A lone tryptophan, carried on a β-strand, marks the site addressed here on pyridoxine/pyridoxamine 5'-phosphate oxidase from Streptomyces. Hydrophobic side chains, several prolines and a basic stretch also line the site.

Target sequence: MTPFGGFDSVTTSLLDDKNFATLATVNPDGGPQTSVVWYVREGDTVLISVTANRKKARNIERDPRVSLAVFDLSNPYRSAEIRGTAELLPDPDKVLPKRLSQRYLGEDPPPETASRLIVRITPERVNGFTV

Starting 72-residue minibinder: NKKLEKKIKAVIKKIKEAPIAQYYGYYAAQEELAAAGVPEKEADAILDELDEKNNKQMAQLYQELDELMKQQ

Predicted structure:
Amino acid sequence: MTPFGGFDSVTTSLLDDKNFATLATVNPDGGPQTSVVWYVREGDTVLISVTANRKKARNIERDPRVSLAVFDLSNPYRSAEIRGTAELLPDPDKVLPKRLSQRYLGEDPPPETASRLIVRITPERVNGFTV
Amino acid sequence: NKKLEKKIKAVIKKIKEAPIAQYYGYYAAQEELAAAGVPEKEADAILDELDEKNNKQMAQLYQELDELMKQQ
Repeated sequence: MTPFGGFDSVTTSLLDDKNFATLATVNPDGGPQTSVVWYVREGDTVLISVTANRKKARNIERDPRVSLAVFDLSNPYRSAEIRGTAELLPDPDKVLPKRLSQRYLGEDPPPETASRLIVRITPERVNGFTV
Repeated sequence: NKKLEKKIKAVIKKIKEAPIAQYYGYYAAQEELAAAGVPEKEADAILDELDEKNNKQMAQLYQELDELMKQQ
């Protein structure tokens, strides 16, 4: 287990590649909820877009502890686990979902009436795995 | 060996494709509920069930990948 002092080059490569991440949040009963998310690295943080009423957003508002697992889809023996805290930030202009849709699909998202929030994850521990 | 690698590649393809399909499916459900005037609390419950189904699908795909990778 490596205390956080910035992402190393392997983790940076995983995050900068177009991979999917599994986000774990804490349910009210203390159990985990996991979901697959699109993400983008911004410096030493990771950003995720969620609609405001989703369970993961409600979980984070109550308990900001999160874990994010990323597998290298071109080499699934490589992965990283990022443990940290998340904060919910407003995104009234829906900048992040547009950025993520362009990154993953190469197109703008369809029009959406639901409100969006930015989940900004500040890492506290990063574990890299290579088999 | 080659048969196993083909299976692994097939599961990875599903892992790449399913989140995109789930994204559009969730969006469509969300917009349909809003257009139908379903109360927000009730719509949230329906969408939470869809999320749970989608999350279970992904968990099963990653589990399948893990089982296949253990065979190498």

All structures and outcomes described here are model predictions, not experimental findings. The binder engages the target through two helices, with Tyr23 of its first helix against target Trp38, Leu105 and Pro110. Each step mutates the reference, the best design so far, and is judged against it. Mutations carry forward only when a new reference is declared.

Step 1, D48Y+Y62E, is computed to be strongly unfavorable. Binder Asp48, in helix 2, forms a salt bridge with target Arg58, which tyrosine trades for packing and a hydrogen bond at target Lys55. Glu62 brings a charge near target Val36. Both the lost ion pair and a carboxylate beside a nonpolar surface may be costly.

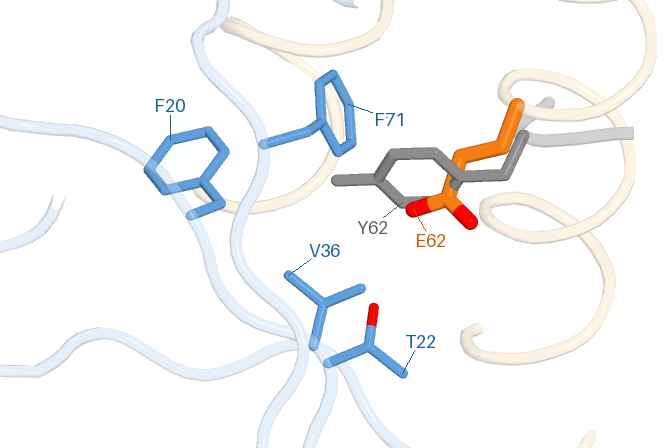
Y62E near target Phe20, Thr22, Val36 and Phe71, with the old side chain gray, the new one orange and target residues blue. These views use one predicted model apiece and draw its polar contacts as dashes; the description keeps to bonds found in a majority of the models.

In step 2, P19M+Y27Q is predicted to be harmful. In helix 1, Met19 adds target Ala21 to the proline's contacts, but Gln27 gives up the tyrosine's packing on target Pro110 and its hydrogen bond to the Pro111 backbone. The pose shifts, and binder Ile20 and Tyr23 leave target Leu105.

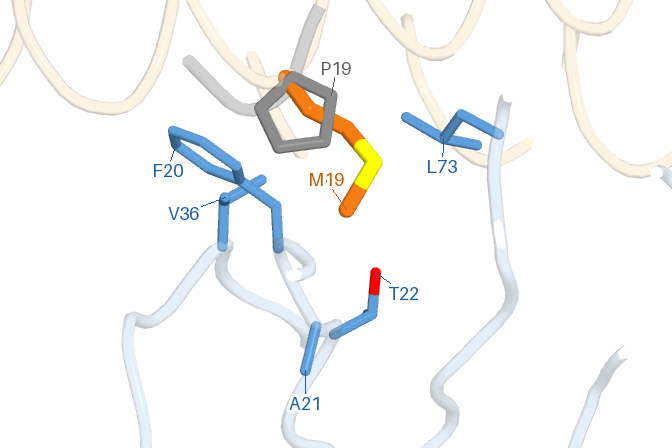
P19M near target Phe20, Ala21 and Val36, with the old binder laid onto the new pose.

E40P+L65Q, step 3, is computed to be unfavorable. Binder position 40 has no lasting target contact with either residue, and polar Gln65 only grazes target Phe71, Leu73 and Pro76. Binder Ile12 loses target Pro76. Proline might disturb helix 2, an effect the contacts cannot establish.

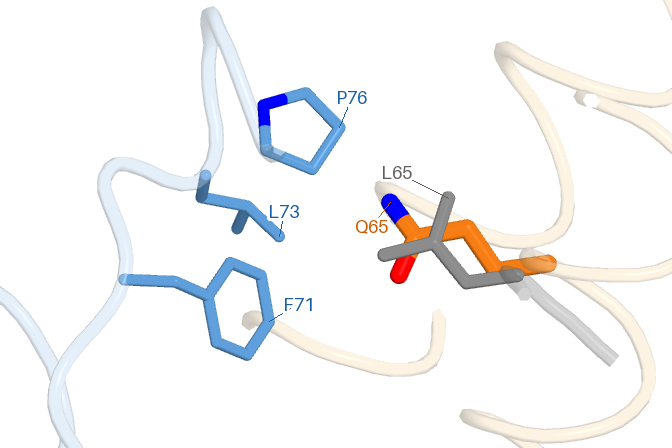
L65Q beside target Phe71, Leu73 and Pro76.

Step 4 introduces I12N+Q72R, which is predicted to be very harmful. The small, polar Asn12 abandons the isoleucine's packing on target Pro76. In the binder's terminal loop, Arg72 loses the glutamine's hydrogen bond to target Tyr77. This end of the interface thus appears to lose two supports at once.

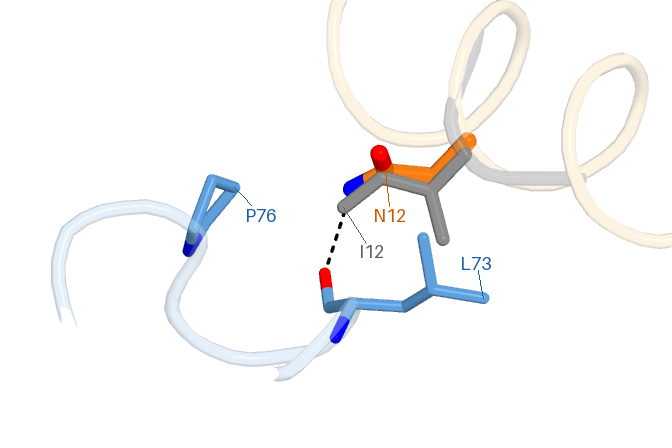
I12N beside target Leu73 and Pro76.

The triple mutation of step 5, K16H+E40D+M69F, is computed to be highly unfavorable. Binder His16 keeps the contact with target Leu73, and Asp40 stays clear of the target. Flexible Met69 touches both target Pro76 and Tyr77, whereas phenylalanine reaches only Pro76. These modest differences do not fully explain so large a setback.

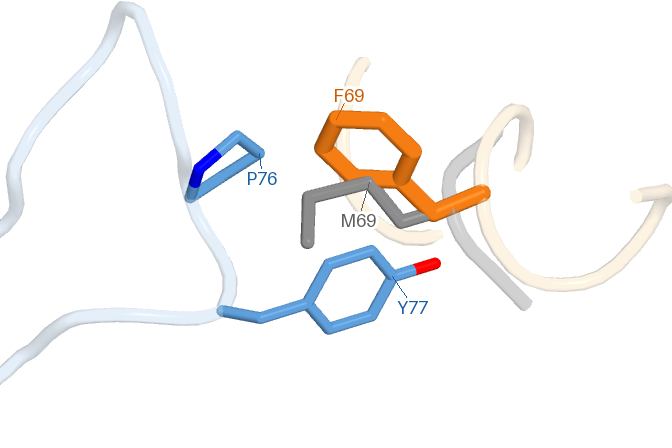
M69F with target Pro76 and Tyr77.

For step 6, K16Y+M69L, the change is predicted to be harmful. Binder Tyr16 adds target Phe20 to its Leu73 contact, but Leu69 retains only target Tyr77. Neither replacement for methionine spans both of its partners, suggesting that a long, unbranched chain fits here.

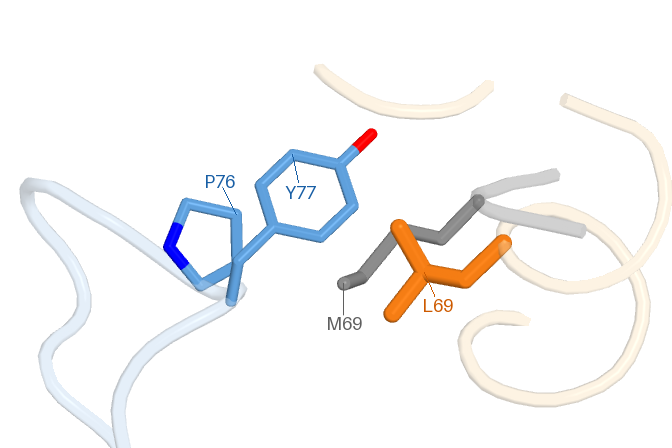
M69L with target Pro76 and Tyr77.

Step 7, I20V+A34L, is computed to be severely unfavorable. Binder Ile20 packs against target Leu105, and valine is one carbon shorter; Ala34, also in helix 1, has no persistent target contact. The variant cannot be placed reliably on the target, so the cause remains open.

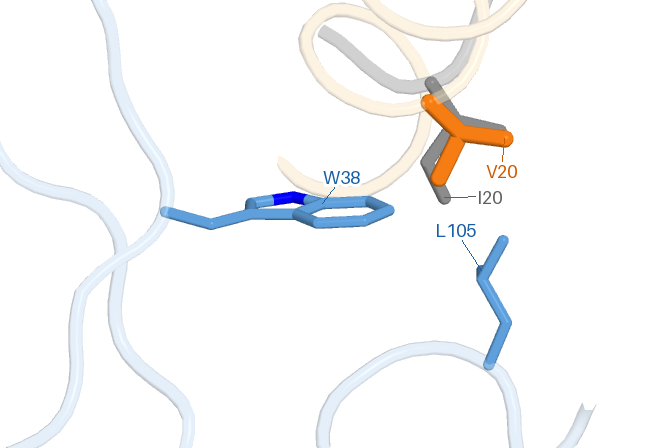
I20V with target Trp38 and Leu105.

In step 8, E31F+L65Y is predicted to be harmful. Binder Phe31 finds no stable partner where glutamate brushed the target, while Tyr65 gains packing on target Leu73. Binder Tyr27 switches its hydrogen bond from the target's Pro111 backbone to Arg116. The contacts offer no clear reason for the decline.

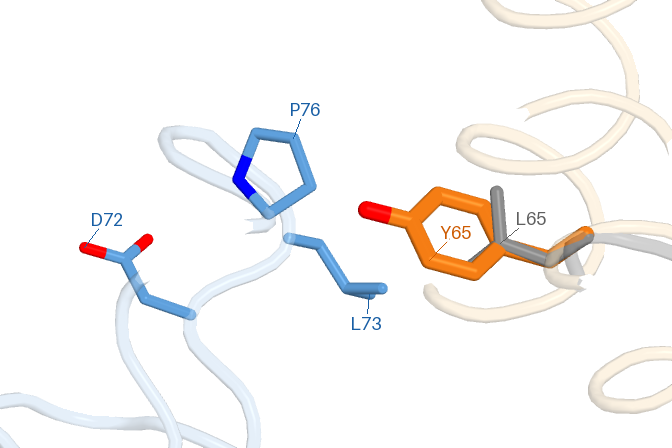
L65Y near target Asp72, Leu73 and Pro76.

Y26E+D44N, step 9, is computed to be favorable and becomes the reference. Binder Tyr26 merely packs on target Arg54, whereas glutamate forms a salt bridge with it. Asn44 packs on the same arginine, where aspartate lay against target Asn53, and binder Tyr23 gains a hydrogen bond to target Ser101. Charge complementarity is a plausible benefit, although neither mutation is tested alone.

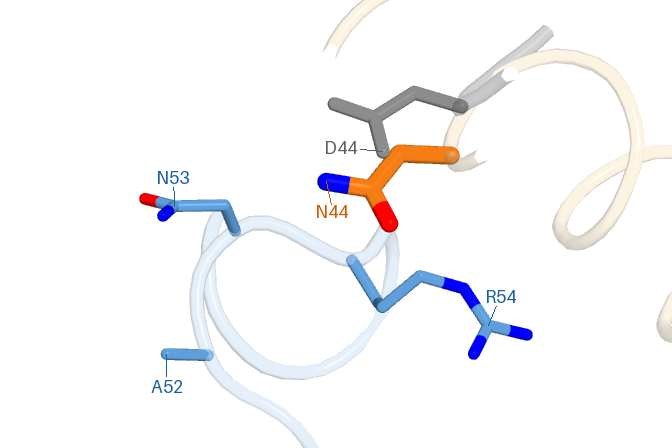
D44N beside target Ala52, Asn53 and Arg54.

Step 10 combines P19E+N55D+Q72H and is predicted to be helpful, giving a new reference. Binder Glu19 still packs on target Phe20 and now also packs on and hydrogen-bonds to Trp38, whose indole NH suits a carboxylate. Asp55 stays on target Ser35 but loses the asparagine's hydrogen bond to the Thr34 backbone. His72 packs on target Tyr77 in place of a hydrogen bond. The link to the tryptophan may contribute, but the three mutations share the credit.

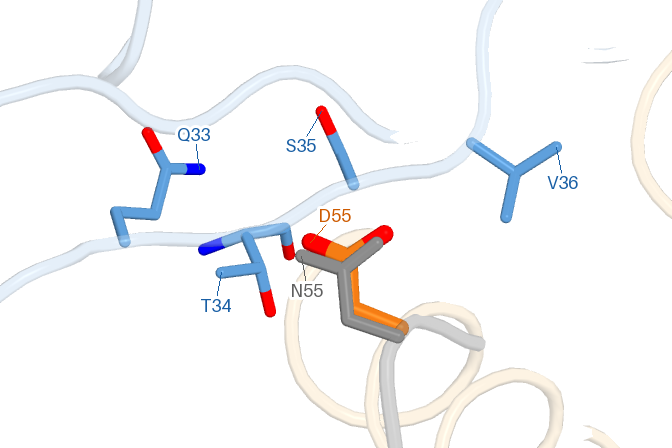
N55D along target Gln33, Thr34, Ser35 and Val36.

Y62F+M69E in step 11 is computed to be unfavorable. Binder Phe62 packs on target Phe20, Phe71 and Leu73, more closely engaged than the tyrosine. However, Glu69 loses target Tyr77, as does binder His72, and binder Ile12 and Leu65 leave target Pro76. Loosening around these two target residues probably outweighs the gain.

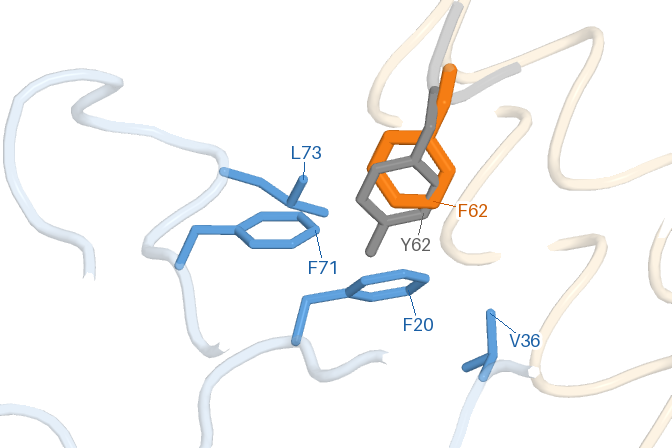
Y62F among target Phe20, Val36, Phe71 and Leu73.

Step 12, I12Y+I15S, is predicted to be harmful. The bulky Tyr12 spreads along the target loop around Pro76 and hydrogen-bonds to the Asp72 backbone, while Ser15 gives up target Phe20. The pose moves, and binder Glu19 loses target Phe20 and Trp38. Contacts gained along the loop apparently fail to replace these.

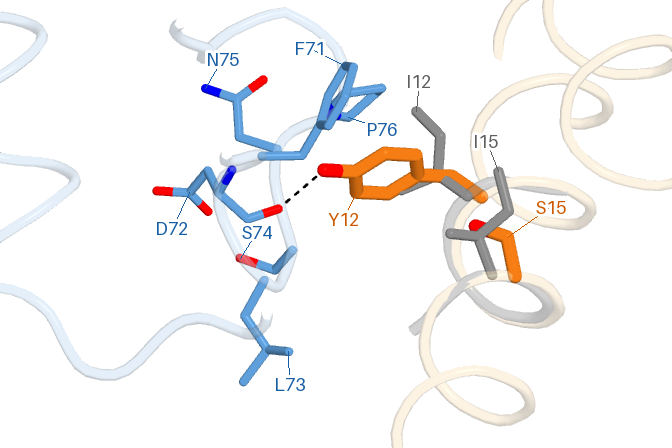
I12Y+I15S near target Phe71, Asp72, Leu73 and Pro76, with the old binder laid onto the new pose.

In step 13, I8L+Q30R+N44E is computed to be markedly unfavorable. Binder positions 8 and 44 are peripheral before and after. Gln30 hydrogen-bonds to target Glu112; arginine reaches target Thr51 instead, bringing its positive charge close to target Arg54 and Arg116. Repulsion is a likely contributor.

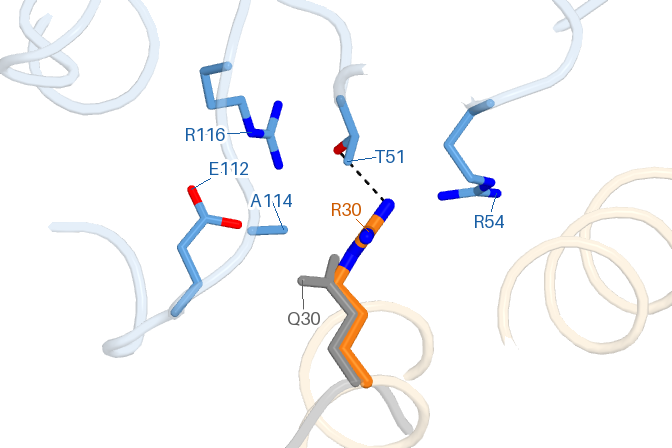
Q30R among target Thr51, Arg54, Glu112 and Arg116.

Step 14 applies K16F+I20T+D55L, predicted to be very harmful. Binder Phe16 keeps target Phe20 but loses Leu73, Thr20 lets go of target Leu105, and Leu55 moves from target Ser35 to Thr34. As in step 7, a poor result accompanies shortening Ile20, although other mutations are present both times.

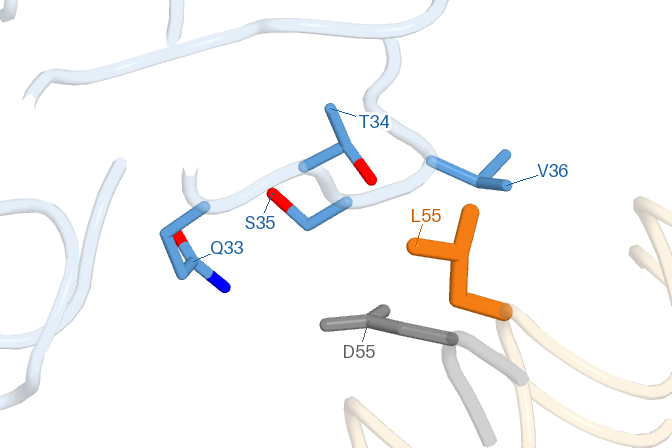
D55L along target Gln33, Thr34, Ser35 and Val36.

K16I+Y24R, step 15, is computed to be favorable and is adopted as the reference. Binder Ile16 preserves the lysine's packing on target Phe20 and Leu73 without placing a charge against them. Arg24 gives up the tyrosine's packing on target Leu105 and Pro110, but turns its hydrogen bond with Glu107 into a salt bridge. Each new side chain seems chemically better matched to its partners.

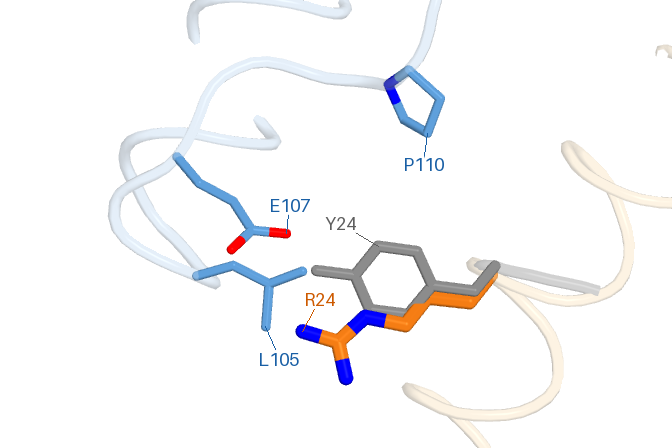
Y24R with target Leu105, Glu107 and Pro110.

Step 16, E19D+R24Q+D55E, is predicted to be severely harmful. The shorter Asp19 hydrogen-bonds to target Thr22 and no longer reaches Trp38. Neutral Gln24 loses the salt bridge to target Glu107, and Glu55 exchanges a hydrogen bond to target Gln33 for packing. Keeping the charge at binder positions 19 and 55 does not keep the same interactions, so length probably matters too.

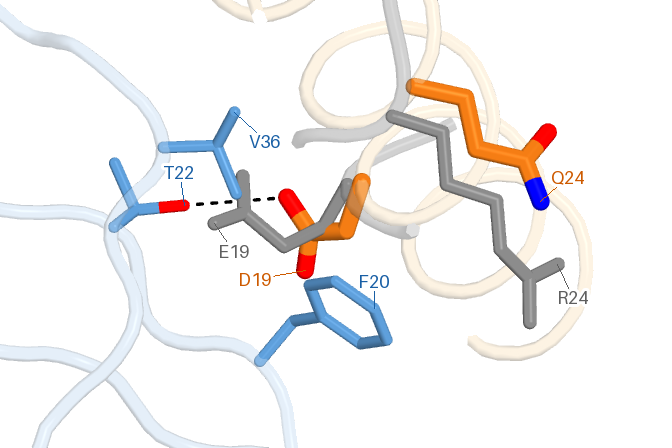
E19D+R24Q, with target Phe20, Thr22 and Val36 drawn and the old binder laid onto the new pose.

In step 17, L47E+D48S is computed to be strongly unfavorable. Binder Glu47 adds a salt bridge to target Arg54. Ser48, however, forfeits the aspartate's salt bridges to target Arg54 and Arg58 and its hydrogen bond to the Lys55 backbone. Together with step 1, this suggests that the carboxylate belongs at binder position 48 and that a neighboring one cannot substitute.

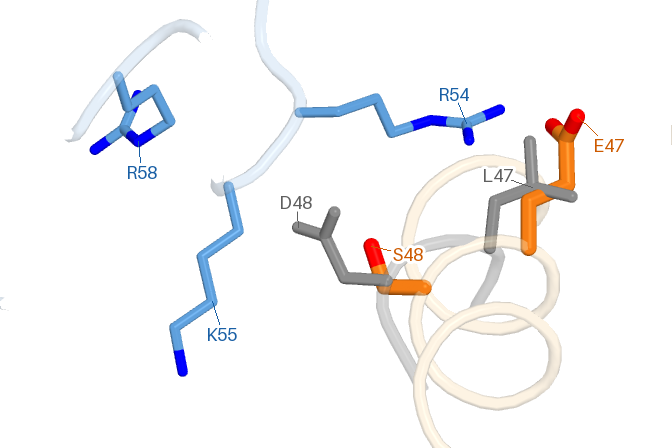
L47E+D48S facing target Arg54, Lys55 and Arg58.

R24Y+H72Q, step 18, is predicted to be harmful. Both mutations restore starting residues, but not their starting contacts. In a shifted pose, binder Tyr24 packs on target Phe20, Trp38 and Leu105 instead of pairing with Glu107, and Gln72 leaves target Tyr77. Binder Ile15 and Ile16 slip from target Phe20 to Phe71.

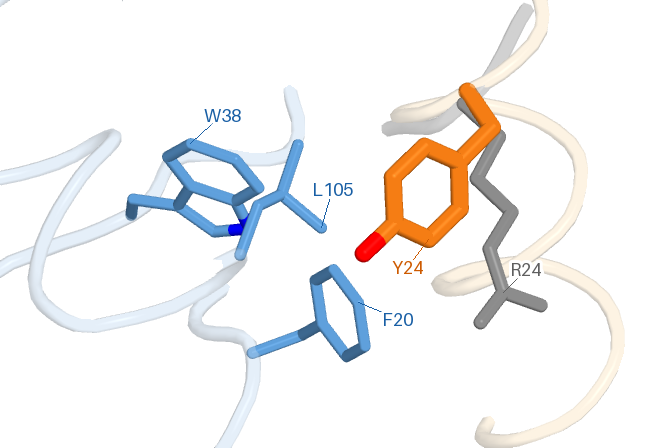
R24Y with target Phe20, Trp38 and Leu105, the old binder being laid onto the new pose.

The best design overall is the reference from step 15, carrying K16I+P19E+Y24R+Y26E+D44N+N55D+Q72H. It is computed to be far more favorable than the start, with a confidently modelled interface, although Glu26 is no longer among its main contacts.

Final sequence: NKKLEKKIKAVIKKIIEAEIAQYRGEYAAQEELAAAGVPEKEANAILDELDEKNDKQMAQLYQELDELMKQH

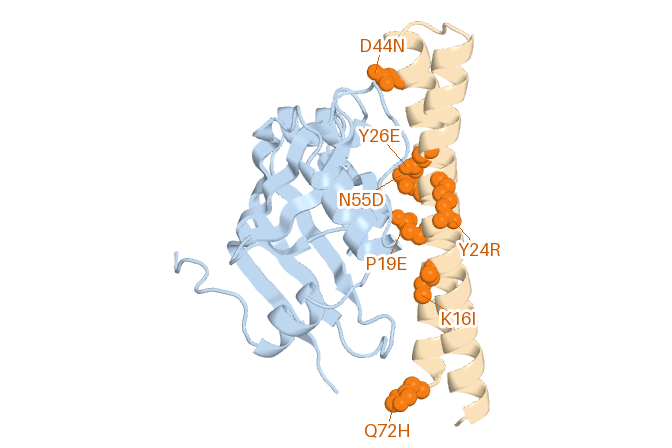
The final complex, with the target pale blue, the binder pale orange and side chains that differ from the start as orange spheres.

Because mutations come in groups, individual preferences remain inferences. The predictions favor aliphatic coverage of the target's nonpolar surface: binder Ile12, Ile15 and Ile16 over Phe20, Phe71, Leu73 and Pro76, Ile20 on Leu105, and Met69 across Pro76 and Tyr77, with His72 alongside. Binder Tyr23 and Tyr27 supply rings for target Trp38 and the prolines at 109 and 110, while Glu19 has the length to hydrogen-bond to Trp38. Charges are best matched locally, with binder Asp48 and Asp51 facing the basic stretch from target Arg54 to Arg58, and binder Arg24 facing target Glu107. The predictions argue against positive charge near target Arg54 and Arg116, removing binder Asp48 or Met69, shortening Glu19 or Ile20, and putting small polar residues at binder positions 12 or 15. Added aromatic packing is not favored when it comes at the expense of these contacts.